# Substitutions in an antibody Fv against Yersinia pestis TusE

The target is the sulfurtransferase TusE from Yersinia pestis: MLEFEGRIIDTDAQGYLKNSTDWSEALAPVLAEQEGITLTEPHWEVVRFVRAFYQEFNTSPAIRMLVKAMAQKYGEEKGNSRYLYRLFPKGPAKQATKIAGLPKPVKCI

Starting Fv, numbered sequentially along each chain: VH: QVQLVQSGAEVKKPGASVKVSCKAFGYTFADYILHWVRQAPGQGLEWVGWIKADFDIERYAQKFQGRVTMTRDTSISTAYMELSRLRSDDTAVYYCARAAFGLFLGRIAYWGQGTMVTVSS VL: DIQMTQSPSSVSASVGDRVTIACQASQSITNRLNWYQQRPGKAPQLLIYKMSSLQSGVPSRFSGSGSGTDFTLTINSLQPEDFATYYCQQGYQGFYTFGGGTKLEIK

Here is the predicted structure of the unmutated complex.
Amino acid sequence: MLEFEGRIIDTDAQGYLKNSTDWSEALAPVLAEQEGITLTEPHWEVVRFVRAFYQEFNTSPAIRMLVKAMAQKYGEEKGNSRYLYRLFPKGPAKQATKIAGLPKPVKCI
Amino acid sequence: QVQLVQSGAEVKKPGASVKVSCKAFGYTFADYILHWVRQAPGQGLEWVGWIKADFDIERYAQKFQGRVTMTRDTSISTAYMELSRLRSDDTAVYYCARAAFGLFLGRIAYWGQGTMVTVSS
Amino acid sequence: DIQMTQSPSSVSASVGDRVTIACQASQSITNRLNWYQQRPGKAPQLLIYKMSSLQSGVPSRFSGSGSGTDFTLTINSLQPEDFATYYCQQGYQGFYTFGGGTKLEIK
């Protein structure tokens, strides 16, 4: 559970939103603070990308999917693990997905 | 040149299964969504599902859940669609078709020649 | 599944005419709508993607527009090669649905 703007936002034990419709761009910085992250424009780029990925595939991206999809969209300068881990040190797929208000990533082999 | 070449026509009895193949040329097979779309004689297009080989994800239309399985063999750049418990209204041309690319461009750009599947007693 | 209602089911027109084809989704699909052309005996071909973006090699007489649930394909100055069947297709959230098709016939 998380309080935001006088509302109770339902979250699981790991901080993922239970209802994706509770998400807003105003909520995202609050979710990021719980992950130890201050959102910058590069972070927002990835967060918005993860939301668009979900809209396209109906699944949250695992790290391998995220790296490849980011490379395809923005080139290898942004589509690589080193860049993404600099932005999201505890795991880009998990952290970006959580901040984006989306379900946990599907396990990727 | 992107090219998708499908297996030949099939005639099946009700209750049987059919497995249609689609061999890809001219691109990295695993990198793109491959759709399956069917068209019954004189009818419109009907989406069956898609597979993304490198992500190991499949999505099927609700109508086909439980009867369709989409698989691939990346070593020979080939996708498969298997449809079970066939009935006469499954008679259609089955197309494999590749997505263009890109997350925001979920479009179907390259089509195979089609495989006629006829289900009759 | 998101239902796509396409109208009209057929239209008769002459070379040089302007034709519009409508497609309605049962819920908002944002701009995740594509248009395809299918000539008799051929596989479909992509015309418009993301509601209004023209596929490479498609003539500028084709255009797409719409909002969330209501979408239109327009063909300006109809040419002989445009007599075909047209399908809209939604691709929202990983699931796809085609409209019923619109057959464009020569008058």

All structures and effects on binding are computed, not measured, and reflect how a structure prediction model judges each interface.

## Light Y96K

The predicted affinity class for light Y96K is unaltered. In CDR-L3, light Tyr96 only grazes target Glu56, whereas lysine forms a salt bridge with it. Elsewhere, some packing is gained but heavy Asp54 and Arg59 lose hydrogen bonds, which may offset the new charge pair. The starting design remains the current lead.

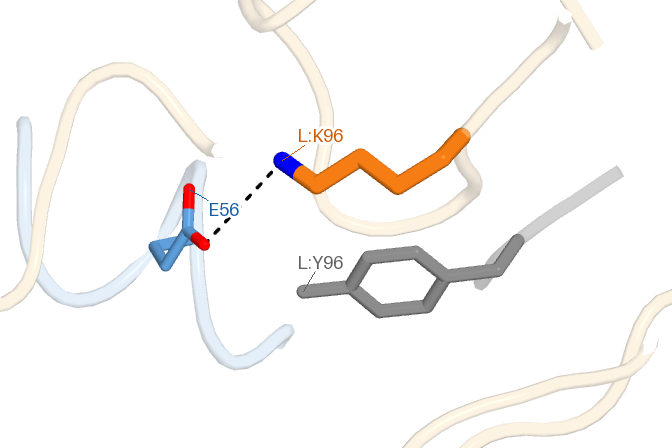
Light Y96K beside target Glu56, with the old side chain gray, the new one orange and the target blue. Throughout, dashed lines are the polar contacts of just the one model drawn; only those that persist from model to model count as bonds in the text.

## Heavy D54E and light G94A

Introducing heavy D54E and light G94A sharply lowers predicted affinity. Heavy Asp54 (CDR-H2) makes a salt bridge with target Lys68 and a backbone hydrogen bond to Arg64, while light Gly94 (CDR-L3) pairs backbones with target Gln55. The mutant cannot be placed reliably and is dropped. Glutamate keeps the charge but may be too long, although this pair does not separate the two effects.

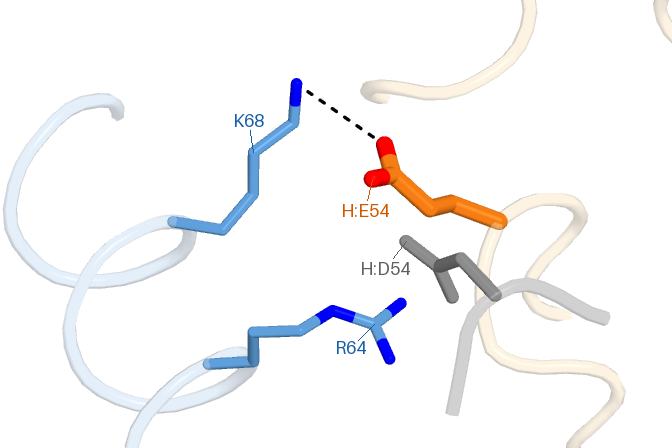
Heavy D54E with target Arg64 and Lys68.

## Light R32L and light Q93T

By the model's reckoning, the light R32L, Q93T mutant is a much weaker binder than the current lead. Leucine cannot reproduce the salt bridge from light Arg32 (CDR-L1) to target Glu56, and branched threonine might disturb the backbone hydrogen bond from light Gln93 (CDR-L3) to target Gln55. Without a dependable structure, both explanations are tentative. Neither substitution is kept.

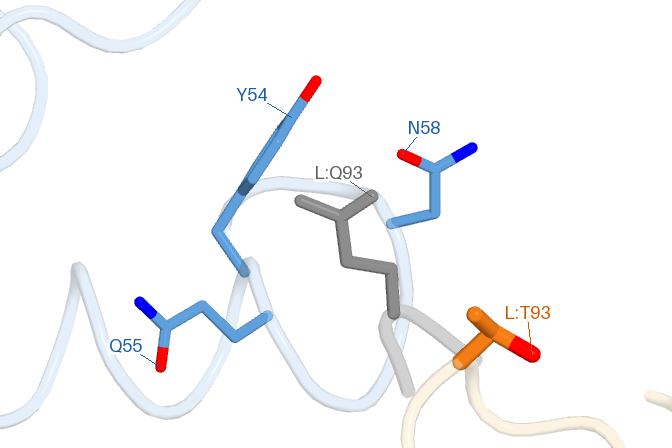
Light Q93T with target Tyr54, Gln55 and Asn58.

## Heavy D31I and light Y96N

For heavy D31I with light Y96N, computed affinity is essentially unaltered. Heavy Asp31 (CDR-H1) gives up its salt bridge to target Lys68, and isoleucine merely brushes Gln72. Light Asn96 loses the tyrosine's faint contact with target Glu56. Heavy Asp54 exchanges its former contacts for hydrogen bonds to target Lys68 and Gln72, perhaps compensating. The current lead stands.

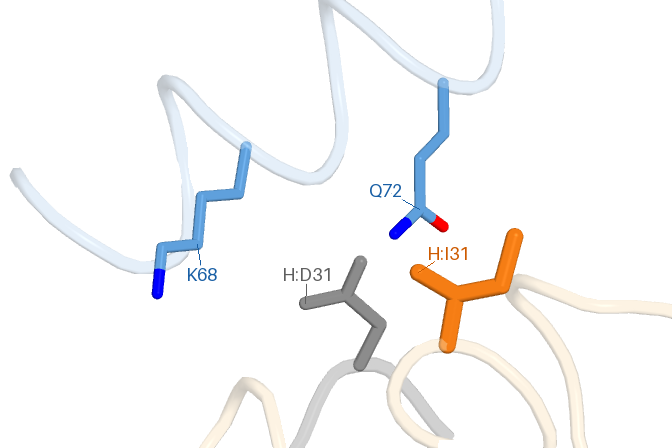
Heavy D31I with target Lys68 and Gln72.

## Heavy L105R

Introducing heavy L105R keeps predicted affinity about level. In CDR-H3, the leucine's glancing contact with target Glu56 becomes a backbone hydrogen bond, but arginine forms no salt bridge. Packing in heavy CDR-H2 shifts from target Lys68 toward Thr59 and Lys107. The substitution is not retained.

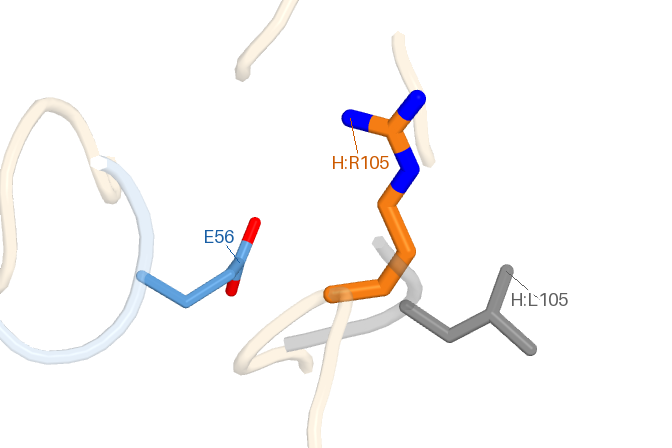
Heavy L105R with target Glu56.

## Heavy F101A and light Q93N

The model rates the heavy F101A, light Q93N mutant a far stronger binder than the current lead. Neither residue at heavy position 101 (CDR-H3) steadily contacts the target. At light position 93, a backbone hydrogen bond to target Asn58 replaces the one to Gln55. Smaller side chains may let the loops settle better, but the contacts neither explain so large a gain nor assign it to one substitution. This mutant becomes the current lead.

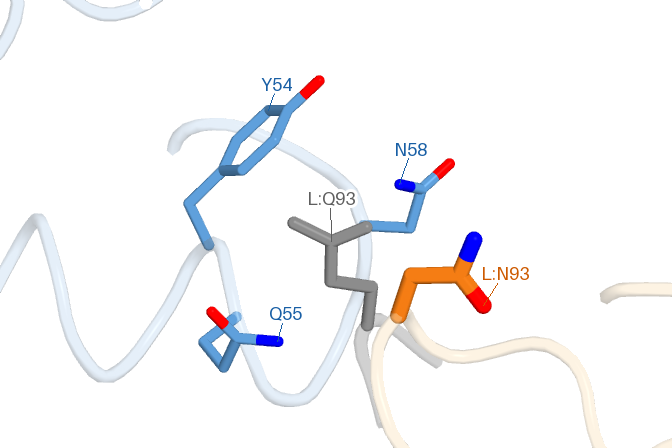
Light Q93N with target Tyr54, Gln55 and Asn58.

## Heavy L105D and light Y96K

The predicted affinity class for heavy L105D with light Y96K is unchanged. Heavy Asp105 loses the leucine's marginal contact with target Glu56, while light Lys96 again bridges to that glutamate. Lost packing against target Gln55, Met65 and Gln72 may cancel any benefit. Neither substitution is carried forward.

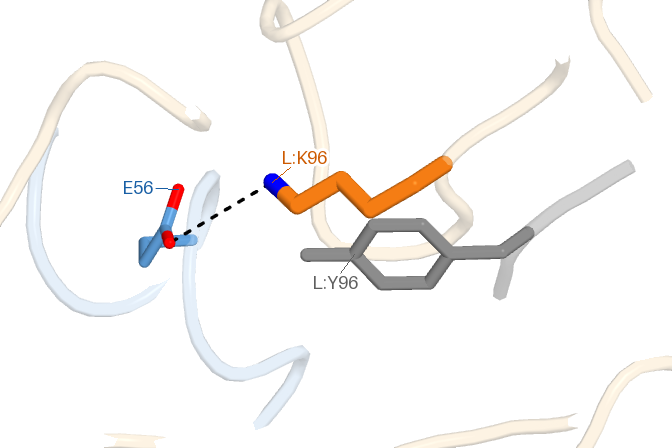
Light Y96K with target Glu56.

## Heavy D54Y and heavy F55M

Introducing heavy D54Y and F55M greatly reduces modelled affinity. Tyrosine removes the charge facing target Lys68, and flexible methionine replaces the CDR-H2 ring that rests against target Phe53, Phe57, Met65 and Lys68. Either loss could be responsible, and the new contacts are too uncertain to interpret. The mutant is set aside.

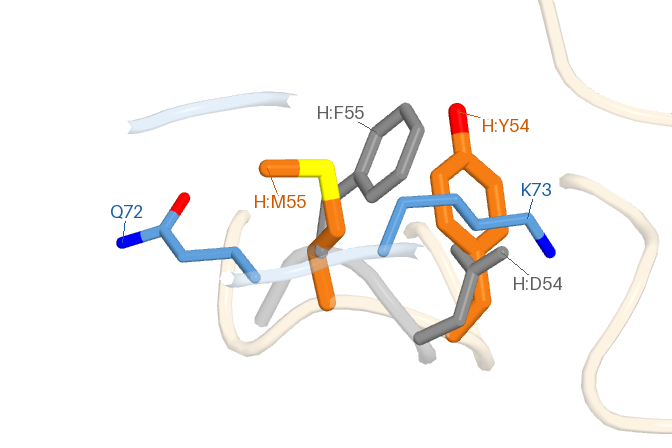
Heavy F55M and D54Y near target Gln72 and Lys73, with the old binder superimposed on the new pose.

## Light G94A

By the model's estimate, the light G94A mutant binds more strongly than the current lead. Light Gly94 now only skims target Gln55, Glu56 and Asn58. Alanine restores the backbone pairing with target Gln55 and packs against Phe57 and Asn58. Its methyl group probably fills space and steadies the loop, outweighing some lost packing on target Gln55 and the lost hydrogen bond from light Asn93.

The substitution joins the current lead. Its benefit here points to heavy D54E as the likelier cause of the earlier drop, though the background differs.

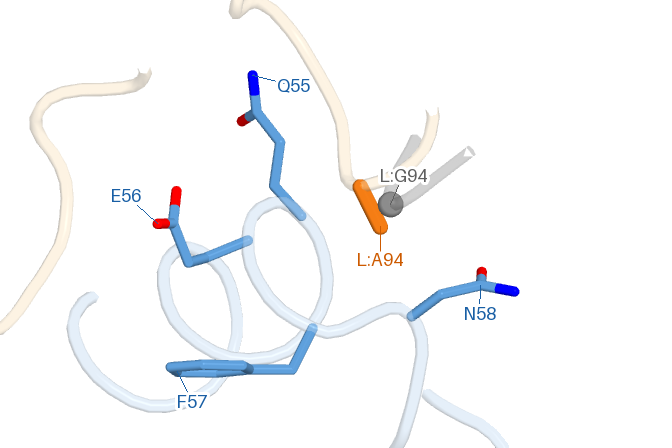
Light G94A with target Gln55, Glu56, Phe57 and Asn58.

## Light G91S

For light G91S, expected affinity is unaltered. Neither glycine nor serine at this CDR-L3 position holds a target contact, so the added hydroxyl appears to offer the interface little. Glycine stays.

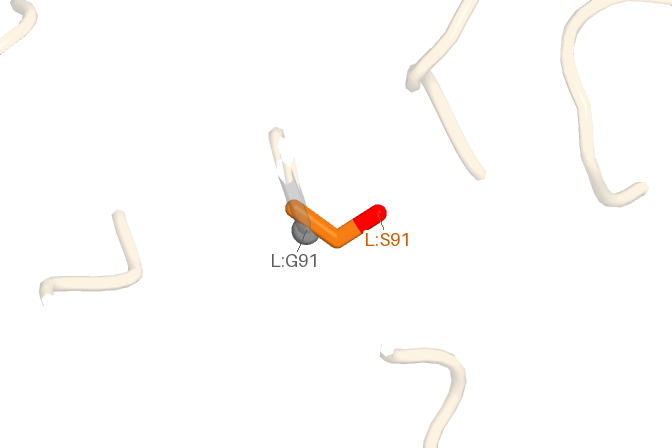
Light G91S, with no target residue near enough to draw.

## Heavy D56Q

Introducing heavy D56Q roughly preserves predicted affinity. Heavy Asp56 (CDR-H2) makes a salt bridge and a backbone hydrogen bond with target Lys107, and glutamine keeps neither. This pairing with a target loop seems to contribute little, though light Tyr92 may compensate by packing against target Gln55. The current lead is unchanged.

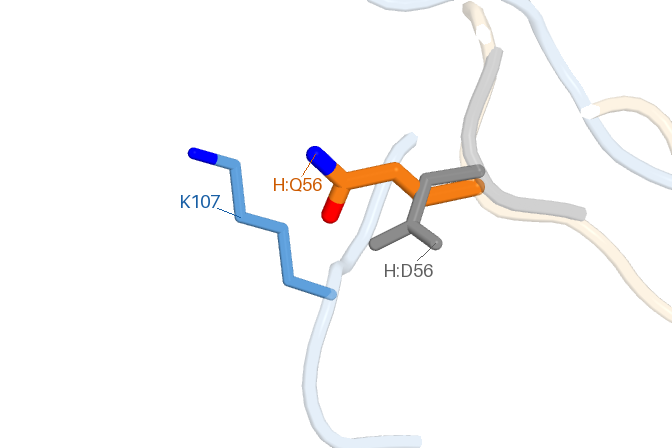
Heavy D56Q with target Lys107.

## Heavy D54A and heavy L103M

As modelled, the heavy D54A, L103M mutant is a far weaker binder than the current lead. Alanine removes the carboxylate beside target Lys68, while methionine reshapes a CDR-H3 side chain seated on target Phe57, Ala69 and Gln72. No trustworthy arrangement emerges, and the pair is discarded. Another steep loss accompanying replacement of heavy Asp54 implicates that residue without isolating it.

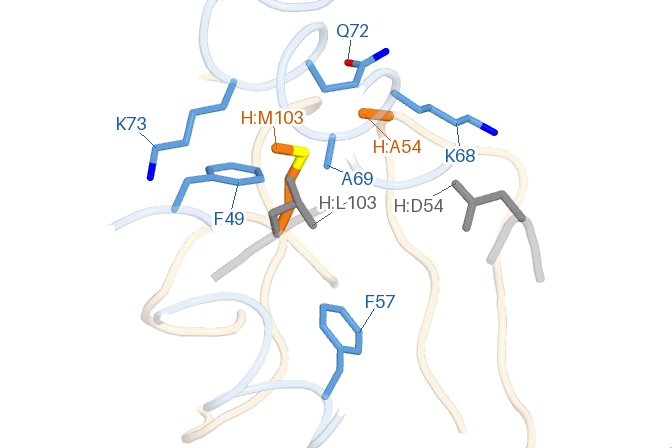
Heavy L103M and D54A with target Phe49, Phe57, Lys68, Ala69, Gln72 and Lys73.

## Heavy I33V and light Y96K

The computed affinity class for heavy I33V with light Y96K is unaltered. Heavy Ile33 (CDR-H1) packs against target Phe57, which the shorter valine scarcely reaches. Light Lys96 once more turns a faint contact with target Glu56 into a salt bridge. The effects may cancel or both be small, and neither substitution is adopted.

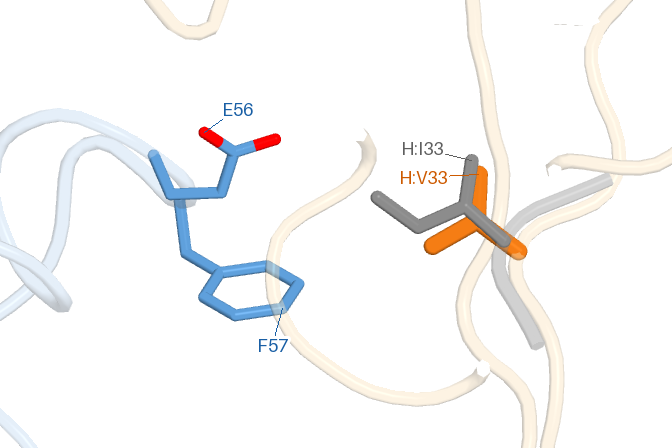
Heavy I33V with target Glu56 and Phe57.

## Heavy I57L and heavy G102Q

Introducing heavy I57L and G102Q raises predicted affinity. In CDR-H2, heavy Ile57 lies against target Met65, whereas leucine meets Phe57 and Thr59. In CDR-H3, heavy Gln102 packs against target Gln72, where glycine has no stable contact. Either substitution may improve the fit, and both are kept.

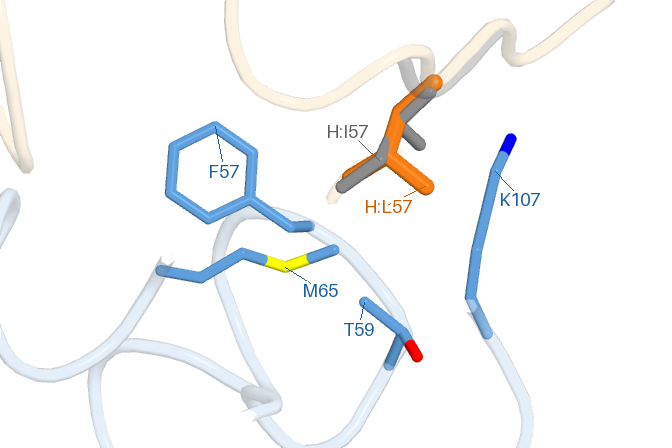
Heavy I57L with target Phe57, Thr59, Met65 and Lys107.

## Final design and target preferences

The best design combines heavy I57L, F101A and G102Q with light Q93N and G94A, and is predicted to bind far more strongly than the start.

Final Fv: VH: QVQLVQSGAEVKKPGASVKVSCKAFGYTFADYILHWVRQAPGQGLEWVGWIKADFDLERYAQKFQGRVTMTRDTSISTAYMELSRLRSDDTAVYYCARAAAQLFLGRIAYWGQGTMVTVSS VL: DIQMTQSPSSVSASVGDRVTIACQASQSITNRLNWYQQRPGKAPQLLIYKMSSLQSGVPSRFSGSGSGTDFTLTINSLQPEDFATYYCQQGYNAFYTFGGGTKLEIK

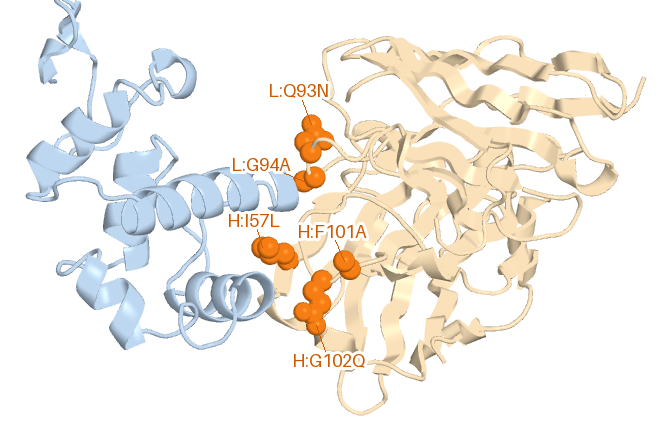
The final complex, with the target pale blue, the binder pale orange and side chains that differ from the start as orange spheres.

The predictions favor hydrophobic and aromatic side chains around target Phe57, supplied by heavy Ile33, Trp50, Phe55, Leu57 and Leu103, with heavy Phe104 covering target Phe49, Ala52 and Phe53. They also favor aspartate at heavy position 54, facing target Arg64 and Lys68, and a compact alanine at light position 94, pairing backbones with target Gln55. Heavy Ala101 with light Asn93, and heavy Leu57 with Gln102, are supported only as pairs.

Replacing heavy Asp54 is best avoided, as is combining light R32L with Q93T. Heavy F55M and L103M remain suspect but are untested alone. Mutants that add a salt bridge at light position 96, or remove one at heavy position 31 or 56, show little change in predicted affinity, suggesting that close packing and backbone fit matter more here than extra charge pairs.